# Substitutions in a minibinder against a Rhodanobacter DUF2188 protein

The starting design is an 82-residue minibinder that sits with its strands against a DUF2188 domain-containing protein from Rhodanobacter.

Target sequence, possibly a single domain of the protein: MEIFYIPLNADAKHGWTIPIPRDGEKQFATRLEALAFARKLAQEESSIKRENNYLCVEGGDRRWRLFTADLMPVAE

Starting design: GKKLKRPISVPGPEDDIQVNFTENGINIDLPDIDKKGNPRIRTIKVKSVKEAEKIVKDFLKKKGKKLPKNLAKAFERVKKLQ

A model of the two together, with the target as the first chain:
Amino acid sequence: MEIFYIPLNADAKHGWTIPIPRDGEKQFATRLEALAFARKLAQEESSIKRENNYLCVEGGDRRWRLFTADLMPVAE
Amino acid sequence: GKKLKRPISVPGPEDDIQVNFTENGINIDLPDIDKKGNPRIRTIKVKSVKEAEKIVKDFLKKKGKKLPKNLAKAFERVKKLQ
């Protein structure tokens, strides 16, 4: 099971960084790009390992919420 | 009867819009540009589902886009709970 974390705010020097399982990481200038890439990774990992993989996204209220790779909310 | 609000968040790969239903109202997270020109997320707080839907629709309309199906379903579901 992989969980990809998408913070609300970018790092000033690195933007949004998404780790790639077994293969380093990639950086993005916008959160939208990071979300799209993390979703792609989550879908790929689910196909390879036959497991659920998730996105954990920080909202403007500073709460982290879990979503499936299809961006559906996961019940608490 | 008793109404239990669950957070409904639909971040879209193309839009990065998140709508969160909380006990204190509805928070809408939208892509924005700060005063220095840096990308950021702007949070708008409203009390009604209709207001939230209008804000999201207006934002997307300015980009030539329609409300994503996932978010449209979420708004309709919450309206039924009211």
């Amino acid at each position: 099971m992989e969980i990809f974390y998408i913070p609300l705010n970018a790092d000033a020097k690195h933007g949004w960084t998404i780790p790639i399982p077994r293969d380093g990481e990639k950086q993005f200038a916008t959160r939208l790009e990071a979300l799209a890439f993390a979703r792609k990774l989550a879908q790929e990992e689910s196909s390879i390992k036959r497991e659920n993989n998730y996105l954990c996204v920080e909202g403007g209220d500073r709460r982290w919420r879990l979503f499936t790779a299809d961006l559906m909310p996961v019940a608490e | 009867g008793k109404k239990l609000k669950r957070p409904i968040s639909v971040p879209g790969p193309e839009d990065d819009i998140q709508v969160n239903f909380t006990e204190n109202g509805i928070n809408i997270d939208l892509p924005d540009i700060d005063k220095k020109g840096n990308p950021r997320i702007r949070t708008i707080k409203v009390k009604s589902v209709k207001e939230a839907e209008k804000i999201v629709k207006d934002f997307l309309k300015k980009k030539g886009k329609k409300l994503p199906k996932n978010l449209a379903k979420a708004f309709e579901r919450v309206k039924k709970l009211q």

On the binder's second strand, D16 forms a salt bridge with target R31 and lies against R31, L32 and L35 of a target helix, while N20 rests on target R65. Binder D29, on the third strand, hydrogen bonds to the backbone of target G60. Binder I41, on the fourth, meets target L8 and R31, and the binder's loop residue P13 leans on target L71.

All structures are computed, and each effect reflects a model's assessment of the interface rather than a measurement. Each round alters the baseline, the best binder so far, and substituted positions always belong to the binder.

## Round 1: P13G

P13G is predicted to be damaging. The loop proline rests on target L71, whereas the glycine variant cannot be placed reliably. Glycine lacks both the nonpolar ring and the rigidity of proline, and either loss could matter. The baseline stands.

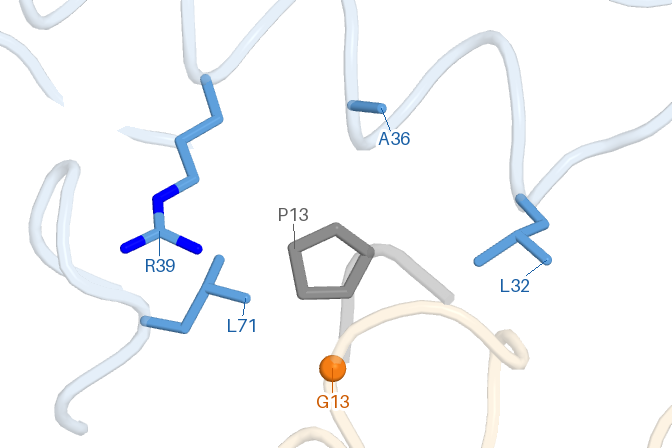
P13G, laid onto the earlier pose, with the old side chain in gray, the new residue in orange and target L32, A36, R39 and L71 in blue. These views use one predicted model apiece and draw its polar contacts as dashes; the discussion ignores those that don't recur across predictions.

## Round 2: E14D+Q18I

With E14D+Q18I, predicted binding is greatly reduced. Binder E14, in a loop, only grazes target L32, and Q18, on the second strand, lightly touches target R31, V57, G59, R65 and F67. The variant has no dependable pose, and these faint contacts do not explain the loss. Neither substitution is kept.

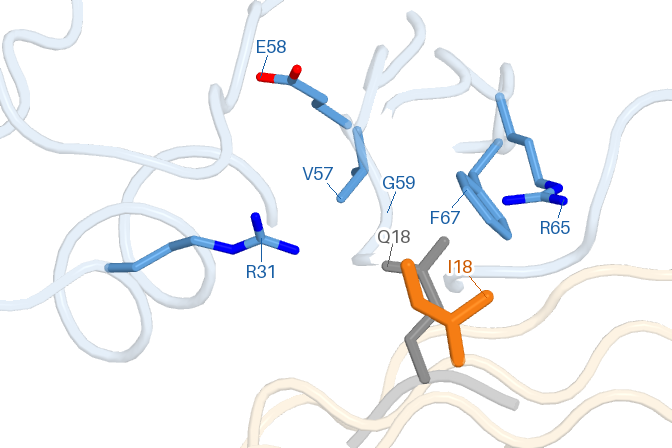
Q18I among target R31, V57, E58, G59, R65 and F67.

## Round 3: P11L

P11L is predicted to improve binding. Proline at this first-strand position hardly reaches target F67 and L71, whereas leucine settles against target L35 and F67. Binder P39 also gains contact with target T30. The longer nonpolar side chain probably fills a hydrophobic patch between the target's helix and strands. P11L enters the baseline.

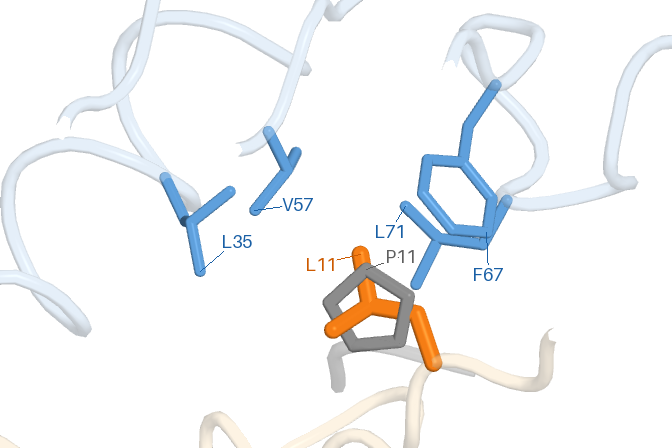
P11L beside target L35, V57, F67 and L71.

## Round 4: L11S

The predicted effect of L11S is negative. Serine gives up leucine's contact with target L35 and only brushes target F67, while binder T43 loses contact with target G60. A small polar side chain seems poorly suited to this hydrophobic patch, and leucine stays.

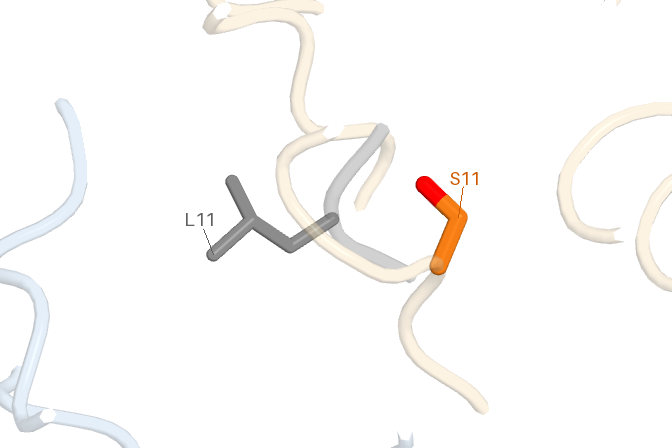
L11S, with the earlier binder laid onto the new pose.

## Round 5: N38K+P39Y

N38K+P39Y, on the fourth strand, is predicted to be advantageous. Position 38 has no stable target contact with either residue. At 39, tyrosine retains proline's contact with target T30, reaches target W16 and hydrogen bonds to the backbone of target R31. These additions may help, but the two substitutions are not tested separately. Both are carried forward.

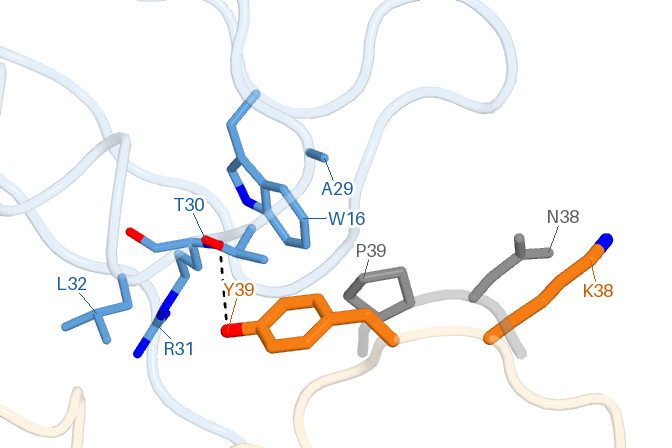
N38K+P39Y with target W16, A29, T30, R31 and L32.

## Round 6: T22N

T22N leaves predicted binding essentially unchanged. This second-strand threonine skims target D61 and R65, and asparagine adds only a faint contact with target R63. The position appears peripheral enough to accept either small polar residue. The baseline keeps threonine.

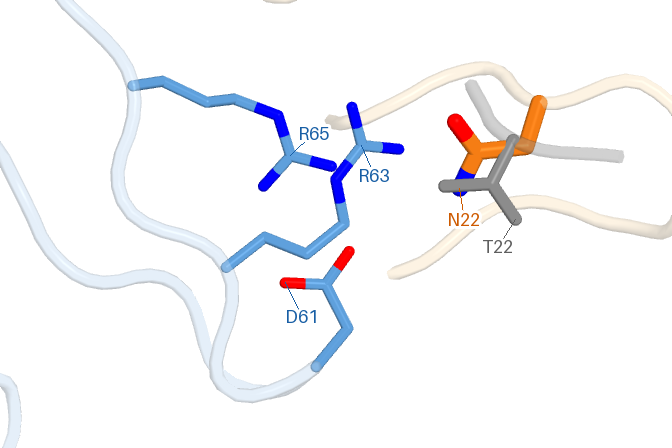
T22N near target D61, R63 and R65.

## Round 7: L11F+N27K+I41W

L11F+N27K+I41W is predicted to be very harmful. In the baseline, L11 sits against target L35 and F67, I41 meets target L8 and R31, and third-strand N27 grazes target D61. The variant yields no trustworthy pose. Two larger aromatic side chains might crowd the interface, although the cause is unresolved. The set is discarded.

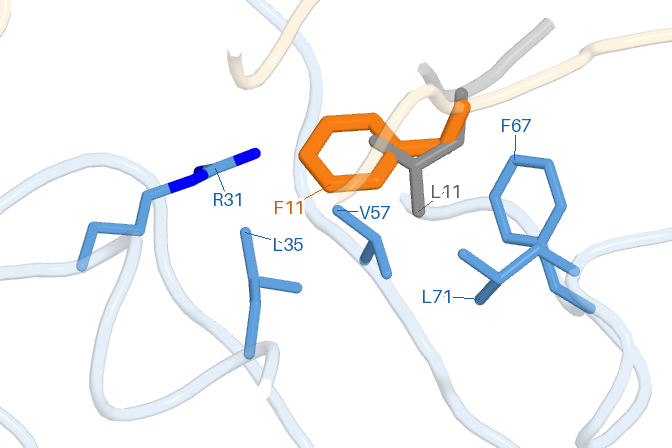
L11F beside target R31, L35, V57, F67 and L71.

## Round 8: I41W

I41W alone is predicted to impair binding severely. Tryptophan still contacts target L8 and R31, but binder D16 loses target L32, binder D29 loses target G59, and binder Y39 loses its hydrogen bond to target R31. New contacts from binder L11 to target V57 and binder P13 to target L71 do not compensate. The bulky ring probably disturbs how the strands sit, which could also account for round 7. Isoleucine stays.

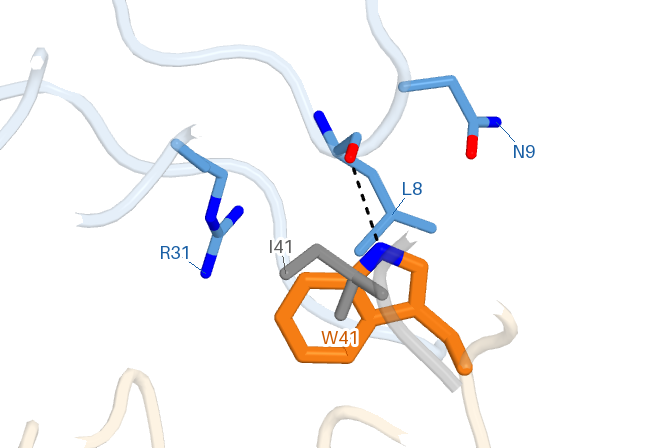
I41W with target L8, N9 and R31.

## Round 9: G12S+Y39P

With G12S+Y39P, predicted binding is reduced. Serine at first-strand position 12 loses glycine's slight touch on target L71. Proline at 39 keeps target T30 but gives up target W16 and the hydrogen bond to target R31. The decline comes even though binder P13 gains target R39 and L71, and binder E14 forms a salt bridge with target R39. Either substitution could be responsible, and neither is adopted.

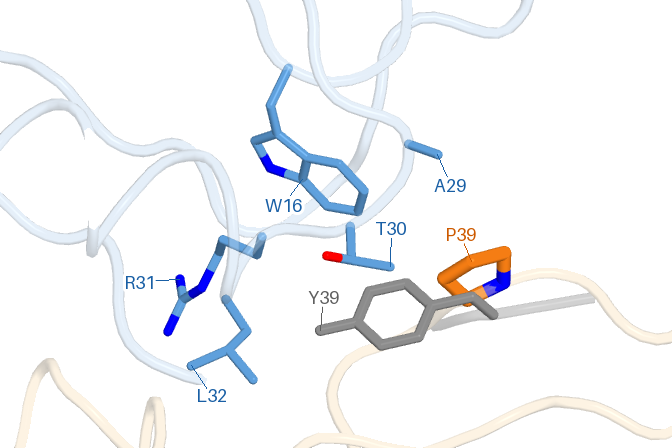
Y39P with target W16, A29, T30, R31 and L32.

## Round 10: Y39P+K50E+N70K

Y39P+K50E+N70K is predicted to be helpful. Proline again lacks tyrosine's contacts with target W16 and R31, and now lies against target A29 and T30. Position 50, in the first helix, makes no lasting target contact before or after. In the second helix, K70 hydrogen bonds to the backbone of target L71, where asparagine had no stable partner. Binder L11 also gains target V57 and L71, and binder P13 gains target L71.

A closer fit around target L71 may explain the gain, though no single substitution can be credited. Tyrosine at 39 is evidently dispensable in this setting. All three substitutions enter the baseline.

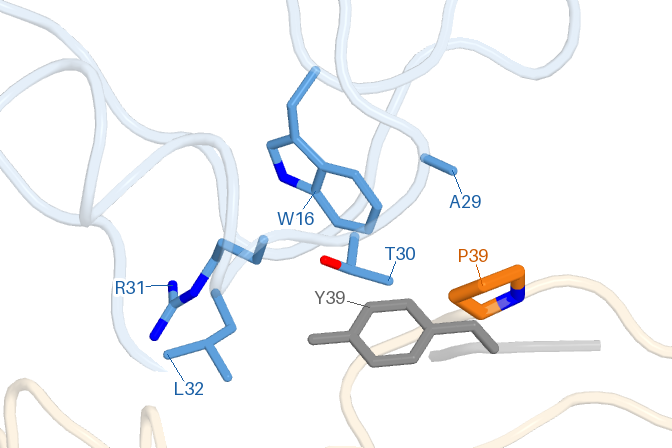
Y39P beside target W16, A29, T30, R31 and L32.

## Round 11: P7Y+L11M+G12W

The predicted effect of P7Y+L11M+G12W is strongly negative. Methionine keeps target V57, F67 and L71 but loses L35. Binder P7, in a loop, grazes target E76, and binder G12 grazes target L35 and L71, yet neither aromatic replacement finds a steady partner. Binder K38, I41 and K70 lose their hydrogen bonds to target A12, N9 and L71, respectively, suggesting a widespread loosening. The baseline is retained.

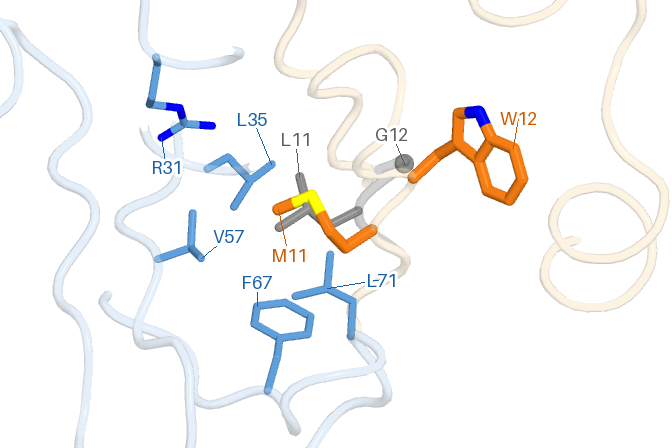
L11M+G12W with target R31, L35, V57, F67 and L71.

## Round 12: I41S

I41S is predicted to be harmful. Serine preserves the contact with target L8 and the backbone hydrogen bond to target N9, and adds a hydrogen bond to the L8 backbone. However, it no longer lies against target R31. Together with round 8, this suggests that the site favors a medium-sized nonpolar side chain. I41 is kept.

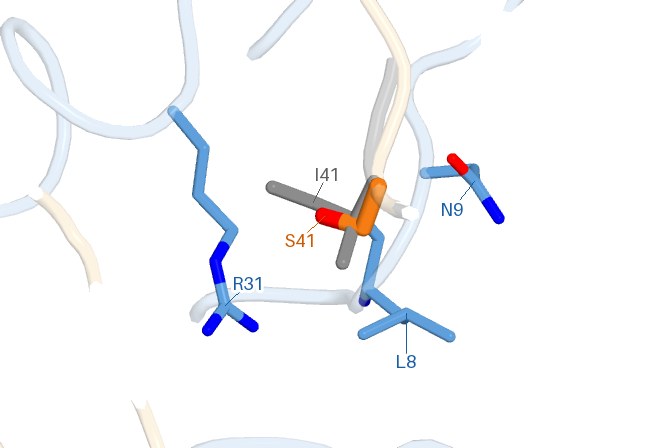
I41S near target L8, N9 and R31.

## Round 13: P13G+S48T

P13G+S48T is predicted to impair binding. Glycine trades proline's firm contact with target L71 for glancing ones with target L32, L35 and L71, and binder N20 loses its hydrogen bond to target R65. Loop position 48 has no stable target contact in either form. Given round 1, P13G is the likelier cause. The pair is dropped.

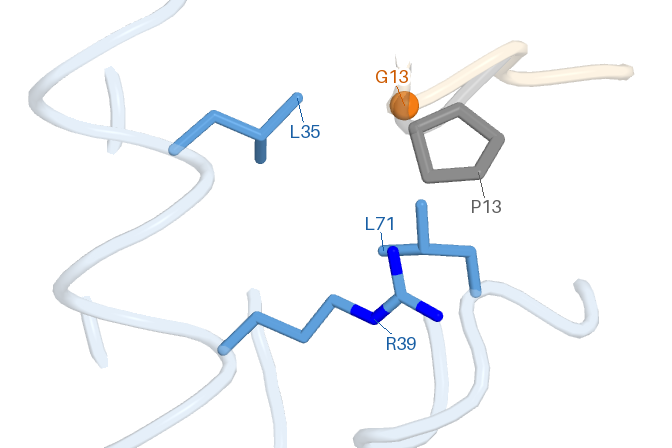
P13G with target L35, R39 and L71.

## Round 14: P39K+R40V

With P39K+R40V, predicted binding is sharply reduced. Lysine keeps target T30 but loses A29. Valine retains arginine's light touch on target N9 but not on W16, and binder K38 loses its hydrogen bond to the backbone of target A12. The fourth strand may fit less well, though these modest changes do not fully explain so large an effect. The baseline stands.

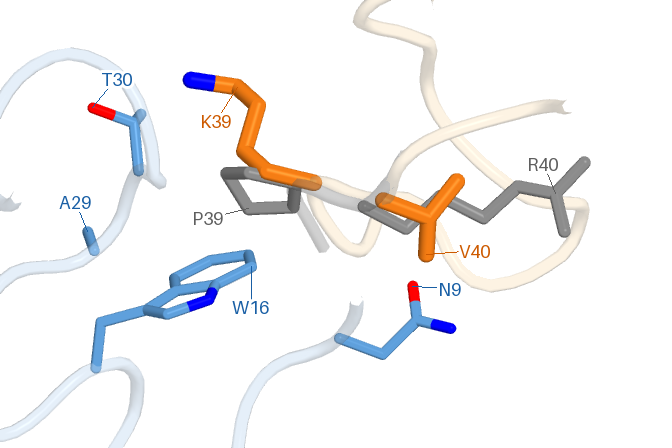
P39K+R40V beside target N9, W16, A29 and T30.

## Round 15: L11I+I41N+T43L

L11I+I41N+T43L is predicted to be highly damaging. The binder shifts, and of leucine's target partners L35, V57, F67 and L71, isoleucine at 11 keeps only V57. N41 holds target L8 but loses target R31 and the backbone bond to target N9, while L43 meets target G60 as threonine does.

Binder P13 loses target L71, and binder N20 and K38 lose their hydrogen bonds. A new hydrogen bond from binder N27 to target D61 and a contact from binder P39 to target W16 do not offset this. Poorer nonpolar fit at 11 and 41 is a plausible cause, but it is not isolated. None of the substitutions is kept.

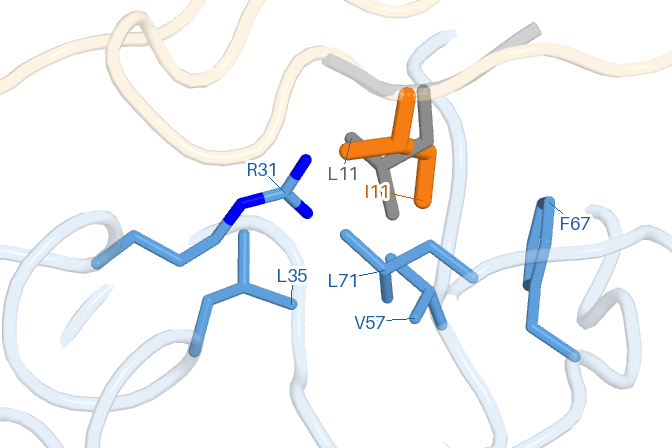
L11I among target R31, L35, V57, F67 and L71.

## Round 16: D29I

D29I has a strongly negative predicted effect. Aspartate lies against target G59 and hydrogen bonds to the backbone of target G60, while the variant's placement is uncertain. An isoleucine side chain cannot form that bond, so the exposed target backbone probably needs a polar partner. D29 remains.

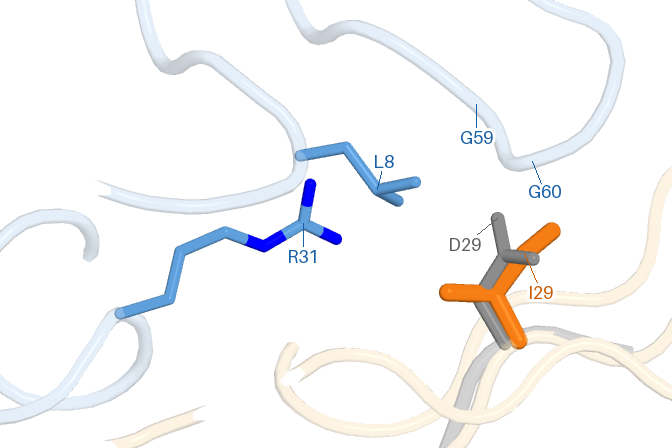
D29I, laid onto the earlier pose, with target L8, R31, G59 and G60.

## Round 17: D16H+I41V

D16H+I41V is predicted to impair binding greatly, and no reliable pose emerges. Histidine removes the negative charge that pairs with target R31, and valine shortens the side chain that meets target L8 and R31. Both may weaken the hold on the same arginine, but their shares are unknown. The baseline is retained.

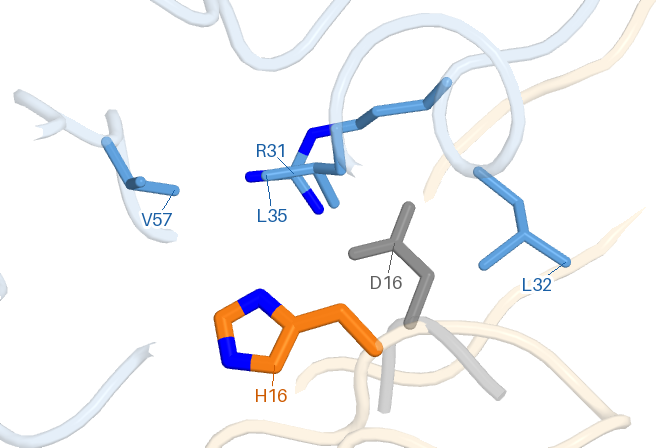
D16H beside target R31, L32, L35 and V57.

## The final design: P11L+N38K+K50E+N70K

The best design is the baseline from round 10, with a confidently modelled interface and predicted binding much improved over the start.

Final design: GKKLKRPISVLGPEDDIQVNFTENGINIDLPDIDKKGKPRIRTIKVKSVEEAEKIVKDFLKKKGKKLPKKLAKAFERVKKLQ

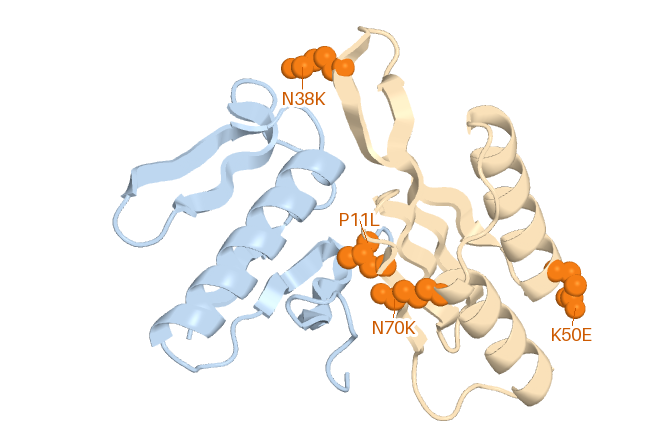
The whole final complex, with the target in pale blue, the binder in pale orange and the side chains of P11L+N38K+K50E+N70K as orange spheres.

The predictions favor nonpolar side chains of matched size at two sites. Binder position 11 does best with leucine, which covers target L35, V57, F67 and L71, with binder P13 alongside on L71. Binder position 41 does best with isoleucine against target L8 and R31.

They also favor aspartate at binder 29 for the backbone of target G60, and probably at 16 for the charge of target R31. Hydrogen bonds from binder S9 and N20 to target R65, and from binder K38 and K70 to the backbone of target A12 and L71, add to the modelled interface, as do binder P39 on target A29 and T30 and binder T43 on target G60. Their individual worth is untested.

The predictions argue against serine or proline at binder 11, glycine at 13, isoleucine at 29, and serine or tryptophan at 41. Combinations that add aromatic bulk at 11 or 12, or that alter 14 with 18 or 39 with 40, also fare poorly. Overall, they favor a snug hydrophobic fit that leaves the surrounding polar contacts intact.